# Side-chain swaps in a minibinder against rubrerythrin

The helical site on this Rhodocyclales rubrerythrin mixes greasy and charged chemistry: phenylalanines, methionine and tryptophan lie among glutamates, histidines and basic residues. A partner has to cover the nonpolar surface while accommodating the polar groups around it. Here the partner is a 68-residue minibinder, and each variant is compared with the parent sequence, the best design up to that point. All structures and changes in binding are computed predictions, not measurements.

Target: MNEIQLFLSHAIQLEREAAERYQELHAAMTEAGHGEASAFFGTMAVFAHKHLDEAVAMGGSHALPELDPNAFRWFGGVSPEAPDLESLSSMVDLQTALLMALQGEHRSHVFYRQVSELSQDPEVRRVAGEFAAEEAEHVAALQQWLARTPVKA

Starting binder: MSKVYTKEEQAKIRKEMLKELKKVKKNHTDKKEMQKEFFKVLKKYYPDVNLDEELFEMLFDLFRIFFR

In silico complex, binder last:
Amino acid sequence: MNEIQLFLSHAIQLEREAAERYQELHAAMTEAGHGEASAFFGTMAVFAHKHLDEAVAMGGSHALPELDPNAFRWFGGVSPEAPDLESLSSMVDLQTALLMALQGEHRSHVFYRQVSELSQDPEVRRVAGEFAAEEAEHVAALQQWLARTPVKA
Amino acid sequence: MSKVYTKEEQAKIRKEMLKELKKVKKNHTDKKEMQKEFFKVLKKYYPDVNLDEELFEMLFDLFRIFFR
């Protein structure tokens, strides 16, 4: 498997996980009655699905293999992911949901940034760099929302 | 959207919203016009939600990045 195929296989899996994460957070915020958060996560699920479609389209001519779970350890095997969303309950509050989203976005950002810095393939470096910059904007947006909590002591 | 939809219904809604957002990006180059159309799409899919201006602007900035 060449370097672009390896990158696209990881990117597809990361974006699939992001879309699923946002959809589950959307559902949890809807059930909890957090309308703004529900709309935000629902919209982010659409954005992640767009990113997934892009990764799939880039990989469509490469006959990409299925990755095993250990393939996500390409850069050290560390996952900042919280436990799988199967443990997510309808009682998750807004702050916890935002932190879970932030953790996932940070993981994706680190992956893309490391690929953009370490890859020997110029095409992989360029695409990973673009994806890293996009993920940094996701991180910044979630941090802004977390910081806007209005309560002061 | 105050009602809970099944996972299959949510997936269909997500795909339809994606198609509409792609059209907004494709059909508009002016930022102000694109923002107005983006707002219309959000109100179509989340009619009962009042996003404050800061959250709306955040989502619009992300939309422009995702659909570049």

## 1. F67I

F67, in binder helix 3, rests against target F47 and K50. Within the binder, F67I is predicted to decrease affinity for the target. Isoleucine reaches the same residues, but its branched shape may cover them less well. Elsewhere, binder R14 and Y46 gain contacts, while binder R68 loses its salt bridge to target E130. The parent sequence stays.

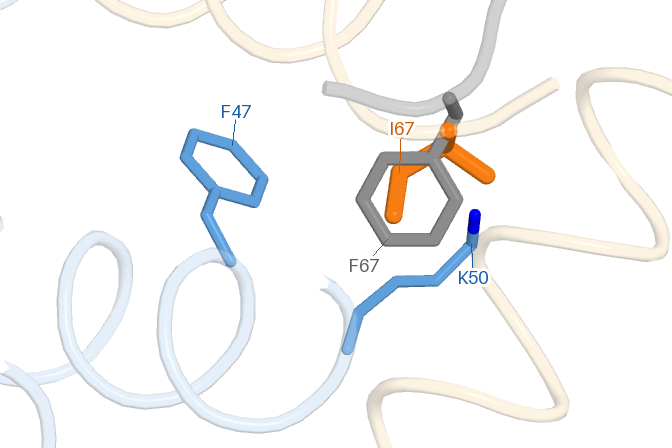
F67I beside target F47 and K50, with the old side chain gray, the new one orange and target residues blue. Each close-up shows one of several predicted models, with close polar atoms joined by dashes; the description keeps to bonds found in a majority of the models.

## 2. K7R and F66L

Binder K7, in helix 1, grazes target E24. Binder F66, in helix 3, contacts target F47, H51 and H138, and its backbone hydrogen-bonds to K50. The model suggests that these swaps leave affinity about where it was. R7 forms a salt bridge with target E20, while L66 keeps F47, H51 and the backbone bond but trades H138 for E134. Leucine seems tolerable here, though the arginine could mask a cost. Neither is kept.

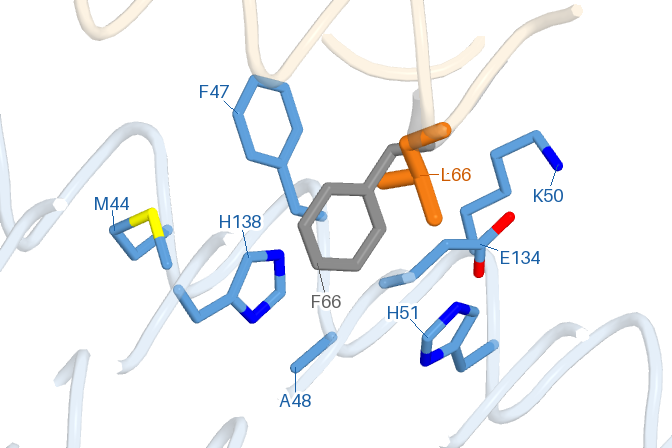
F66L among target F47, K50, H51, E134 and H138.

## 3. L42S and L59T

L42, in binder helix 2, brushes target T43, and L59, in helix 3, sits against target F40 and T43. In silico, this pair should lower affinity sharply. No reliable bound arrangement emerges. Two small hydroxyl-bearing residues in place of leucines probably leave too little nonpolar bulk, at the interface or in the binder's core. Both are discarded.

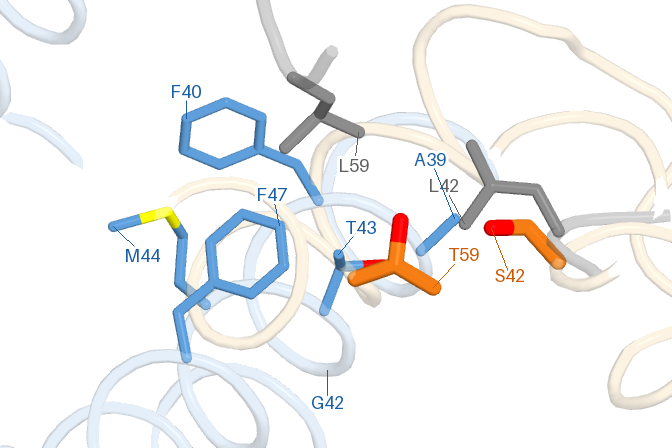
L59T and L42S near target F40 and T43, with the variant overlaid on the parent's pose.

## 4. Q10L, D52E and F63L

Binder Q10, in helix 1, hydrogen-bonds to target Q23. Loop residue D52 bonds through its backbone to target E36 and pairs with target R148, while F63, in helix 3, meets target F47. Together, the swaps are predicted to decrease affinity greatly. The model cannot place this binder with confidence. Losing an amide, lengthening an acid or removing a ring could each contribute, and none is kept.

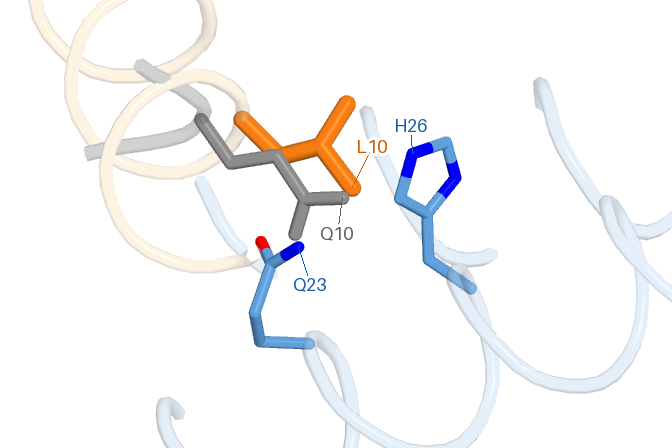
Q10L near target Q23 and H26, with the variant overlaid on the parent's pose.

## 5. F38L, Y46F and L59W

Binder F38, in helix 2, touches target F47, and loop residue Y46 lies over target A39 and G42. Binder L59 contacts target F40 and T43. The model suggests that this variant leaves affinity far lower than before. Its docking is uncertain. Tryptophan may overfill the leucine's space, but the lost ring at 38 and hydroxyl at 46 are also suspects. The parent sequence stands.

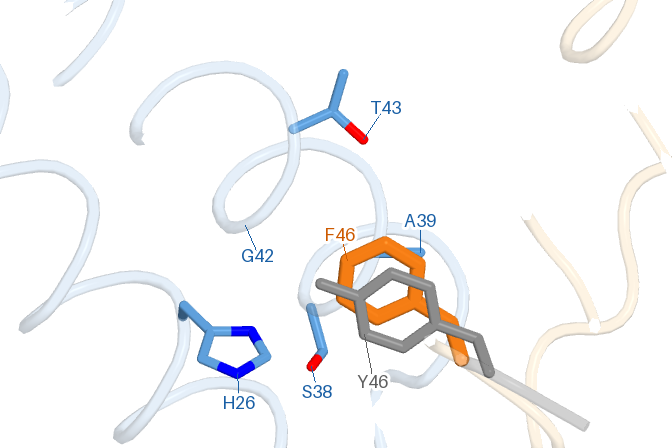
Y46F near target H26, A39, G42 and T43.

## 6. M58Q and I65H

In binder helix 3, M58 lies against target A141 and Q144, and I65 against target E134 and E137. In silico, these swaps should lower affinity. Q58 hydrogen-bonds to Q144 and H65 to E137, but their contacts with A141 and E134 go, as does binder R68's bridge to target E130. The new bonds may not repay the lost packing, since polar groups already bond well to water. Neither carries forward.

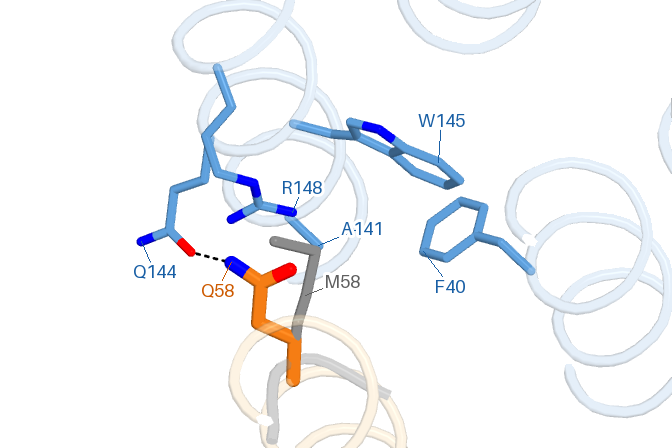
M58Q among target F40, A141, Q144 and W145.

## 7. L62V and R68G

L62, in binder helix 3, nestles among target M44, F47, E137 and H138. The binder's last residue, R68, forms salt bridges with target E130 and E134. This double swap is predicted to decrease affinity steeply. No dependable complex forms in the model. Valine plausibly leaves a gap, and glycine removes the charge pairing altogether. Both are dropped.

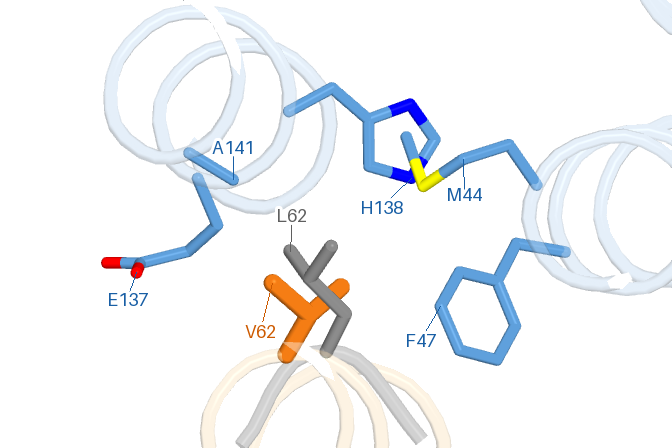
L62V among target M44, F47, E137 and H138.

## 8. L18K and F66Y

L18, in binder helix 1, leans on target V46 and K50. Binder F66 meets target F47, H51 and H138. The model suggests that the pair leaves affinity much lower. The binding position is unresolved. Lysine puts a positive charge beside target K50, a likely penalty, although the tyrosine's hydroxyl may add to it. The parent sequence is retained.

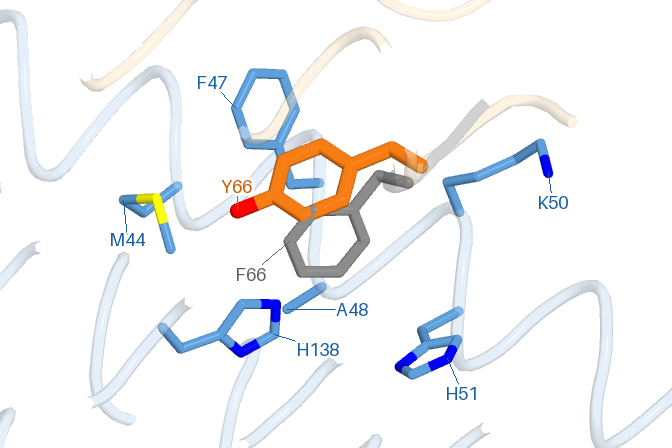
F66Y near target F47, H51 and H138, with the variant overlaid on the parent's pose.

## 9. L51V, L55I and R68K

Binder loop residue L51 skims target E36, L55 in helix 3 contacts target W145, and R68 pairs with target E130 and E134. In silico, these conservative swaps should lower affinity. V51 remains peripheral and I55 keeps W145 while adding E36, but K68 finds no lasting partner. Lysine may be a poor substitute for arginine's broad charged group, though this variant does not isolate it. None is adopted.

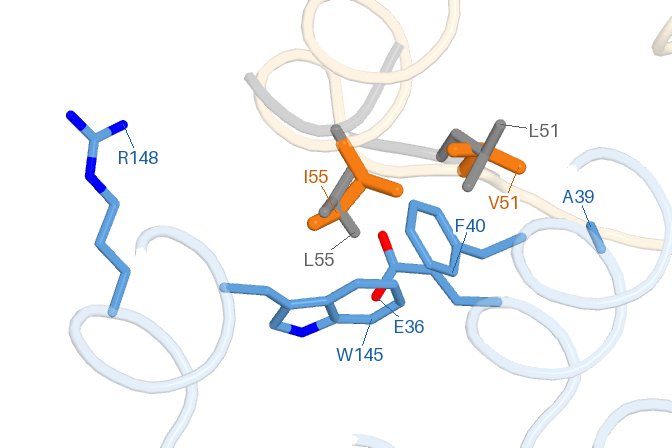
L55I and L51V near target E36, A39 and W145.

## 10. K7Y, F66Y and R68H

Binder K7 lightly touches target E24, F66 sits among target F47, H51 and H138, and R68 bridges to target E130 and E134. The three swaps are predicted to decrease affinity. Y7 has no stable contact, Y66 keeps its neighbours and adds a hydrogen bond to H138, and H68 only grazes E134. The lost salt bridges are a plausible cause. Tyrosine can apparently fit at 66, which casts more suspicion on L18K in variant 8. The parent sequence stays.

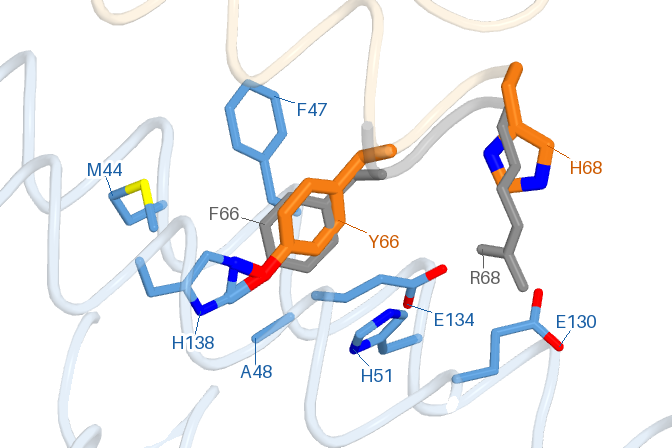
F66Y and R68H near target F47, H138, E130 and E134.

## 11. L59Y and F67I

Binder L59 rests on target F40 and T43, and F67 on target F47 and K50. The model suggests that these swaps leave affinity far below the parent's. It finds no convincing placement. F67I alone costs less and still docks, so L59Y probably supplies the extra damage, perhaps by crowding a leucine-sized space. Both are set aside.

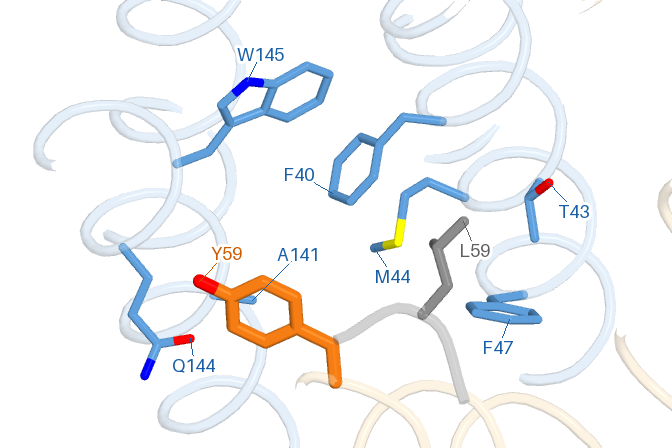
L59Y near target F40, T43 and M44, with the variant overlaid on the parent's pose.

## 12. Y46L, E54L and R68S

Binder Y46 covers target A39 and G42, E54 in helix 3 pairs with target R148, and R68 with target E130 and E134. In silico, this variant should lower affinity drastically. The binder docks differently, with L46 against target Q143, L146 and A147, while L54 and S68 go unpartnered. Removing a ring and charge pairs together may leave too little to fix its orientation. Nothing carries forward.

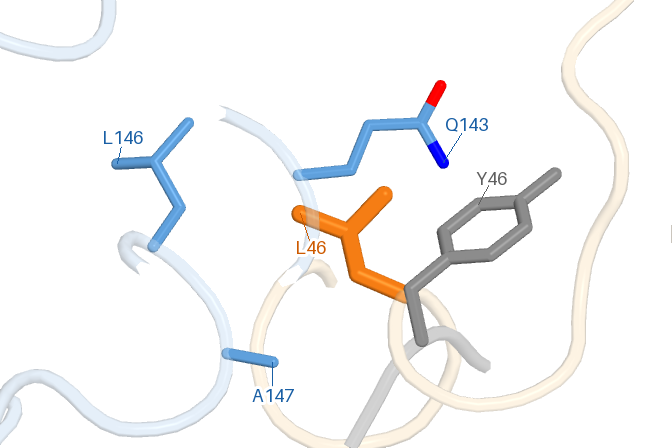
Y46L near target Q143, L146 and A147, with the old binder overlaid on the new pose.

## 13. I65Q

Binder I65 lies against target E134 and E137. Within the binder, I65Q is predicted to increase affinity for the target. Glutamine touches only E137 and shows no new hydrogen bond, so the contacts do not explain the gain. This variant becomes the parent sequence.

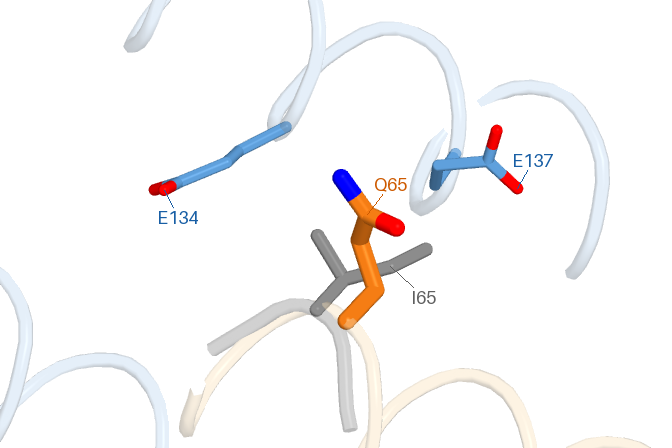
I65Q beside target E134 and E137.

## 14. D52S and Q65V

Binder D52 pairs with target R148 and bonds through its backbone to target E36, which brings two negative charges close together. Binder Q65 touches target E137. The model suggests that these swaps leave affinity higher than before. S52 gives up the salt bridge but keeps the backbone bond and adds another hydrogen bond to E36. V65 contacts target E137, H138 and A141, and binder L55 and M58 now reach target L94 and L98, respectively. Relieved repulsion and closer packing could both help. Both swaps enter the parent sequence.

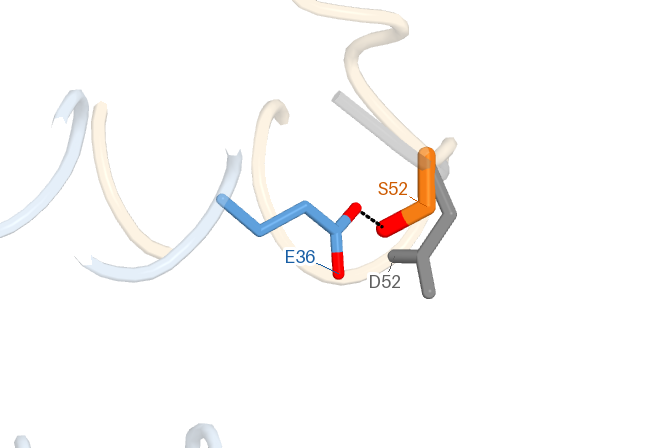
D52S beside target E36, with the old binder overlaid on the new pose.

## 15. R14E and L21R

In binder helix 1, R14 hydrogen-bonds to target Q23 and H49 and lies across A45 and V46. Binder L21 sits at the fringe of target V46 and F47. In silico, the pair should lower affinity severely. The complex cannot be modelled with confidence. Both swaps bring short or bulky charged groups to a largely nonpolar patch, where shedding water is probably costly. Neither is kept.

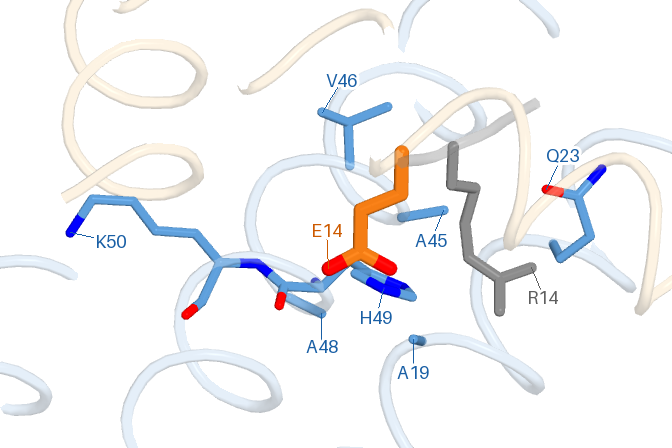
R14E near target Q23, A45, V46 and H49, with the variant overlaid on the parent's pose.

## 16. P47T and F67M

Binder loop residue P47 has no persistent target contact, while F67 touches target F47 and K50. These swaps are predicted to leave affinity essentially unaltered. T47 stays clear of the target, and M67 keeps both neighbours. Flexible methionine may follow this surface better than the isoleucine of variant 1. The parent sequence is unchanged.

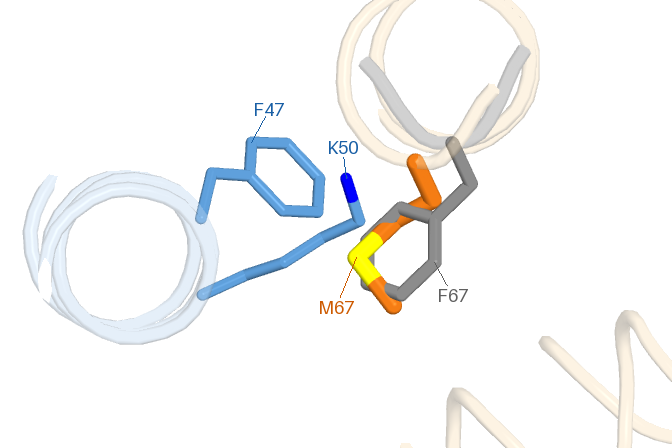
F67M beside target F47 and K50.

## 17. R14I and Y46H

Binder R14 bonds to target Q23 and H49 and covers A45 and V46. Binder Y46 contacts target H26, A39 and G42 and hydrogen-bonds to the backbone of G42 and T43. The model suggests that these swaps leave affinity lower. I14 settles against Q23, V46 and H49 without hydrogen bonds, while H46 retains only A39. Histidine is probably too short to do the tyrosine's job, though both swaps give up polar contacts. The variant is dropped.

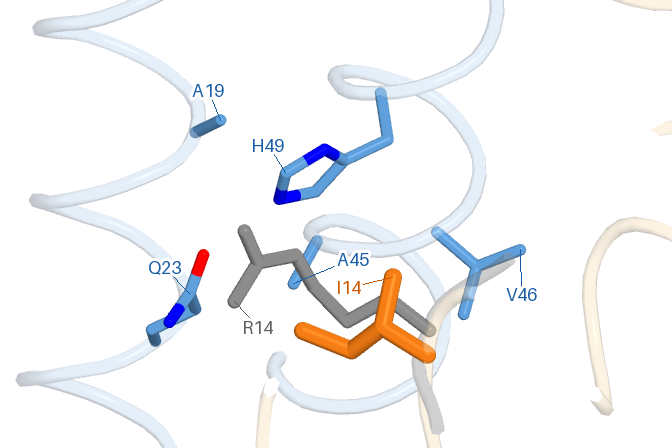
R14I near target Q23, A45, V46 and H49.

## 18. A11G, R14I and E54H

Binder A11, in helix 1, brushes target H49, and R14 spans target Q23, A45, V46 and H49. Binder E54 now only skims target W145 and T149. In silico, these swaps should raise affinity. G11 grazes Q23, and I14 contacts all of the arginine's partners. H54 lies against target W145, R148 and T149 and hydrogen-bonds to T149, plausibly making better use of that surface. No swap can be credited alone, but R14I's presence here points toward Y46H as the liability in variant 17. All three are kept.

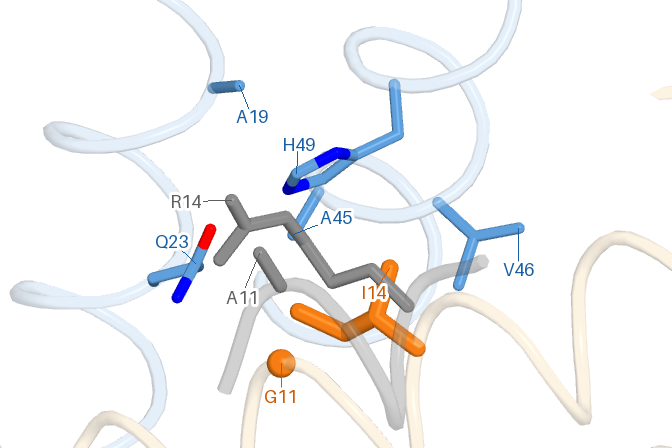
R14I and A11G near target Q23, A45, V46 and H49.

## What this target wants from a binder

Variant 18 is the best design overall, predicted to bind far better than the start. It carries A11G, R14I, D52S, E54H and I65V.

Final binder: MSKVYTKEEQGKIIKEMLKELKKVKKNHTDKKEMQKEFFKVLKKYYPDVNLSEHLFEMLFDLFRVFFR

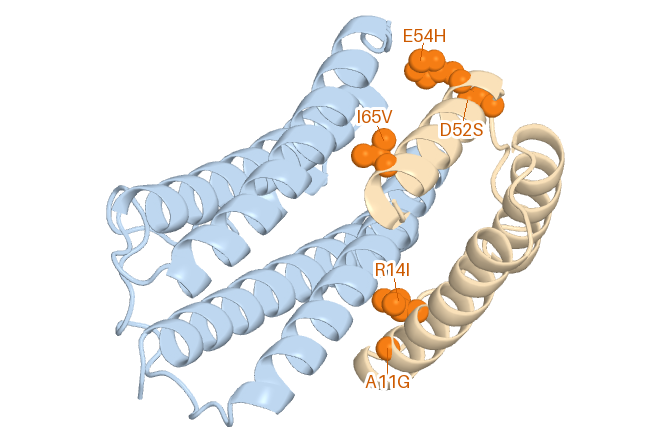
The final complex, with the target pale blue, the binder pale orange and side chains that differ from the start as orange spheres.

The predictions favor a hydrophobic face on binder helix 3. M58 meets target F40, L94, L98 and W145, L59 covers F40 and T43, and L62 and V65 flank A141. Binder F63, F66 and F67 gather around target F47. Leucine at 66 and methionine at 67 appear tolerable, and position 65 accepts glutamine as well as valine. On helix 1, I14, M17 and L18 supply nonpolar cover for target V46.

Around this core, the predictions favor well-placed polar groups: tyrosine at binder 46 bonding to target T43, serine at 52 beside target E36, histidine at 54 near target W145 and T149, and arginine at 68, which finally pairs with target E137.

They disfavor isoleucine at binder 67, and variants that resize L59 or L62, put lysine at 18 or glutamate at 14 with arginine at 21, or replace Y46 or R68. Most of this evidence comes from combined swaps, so the contribution of each position remains an inference.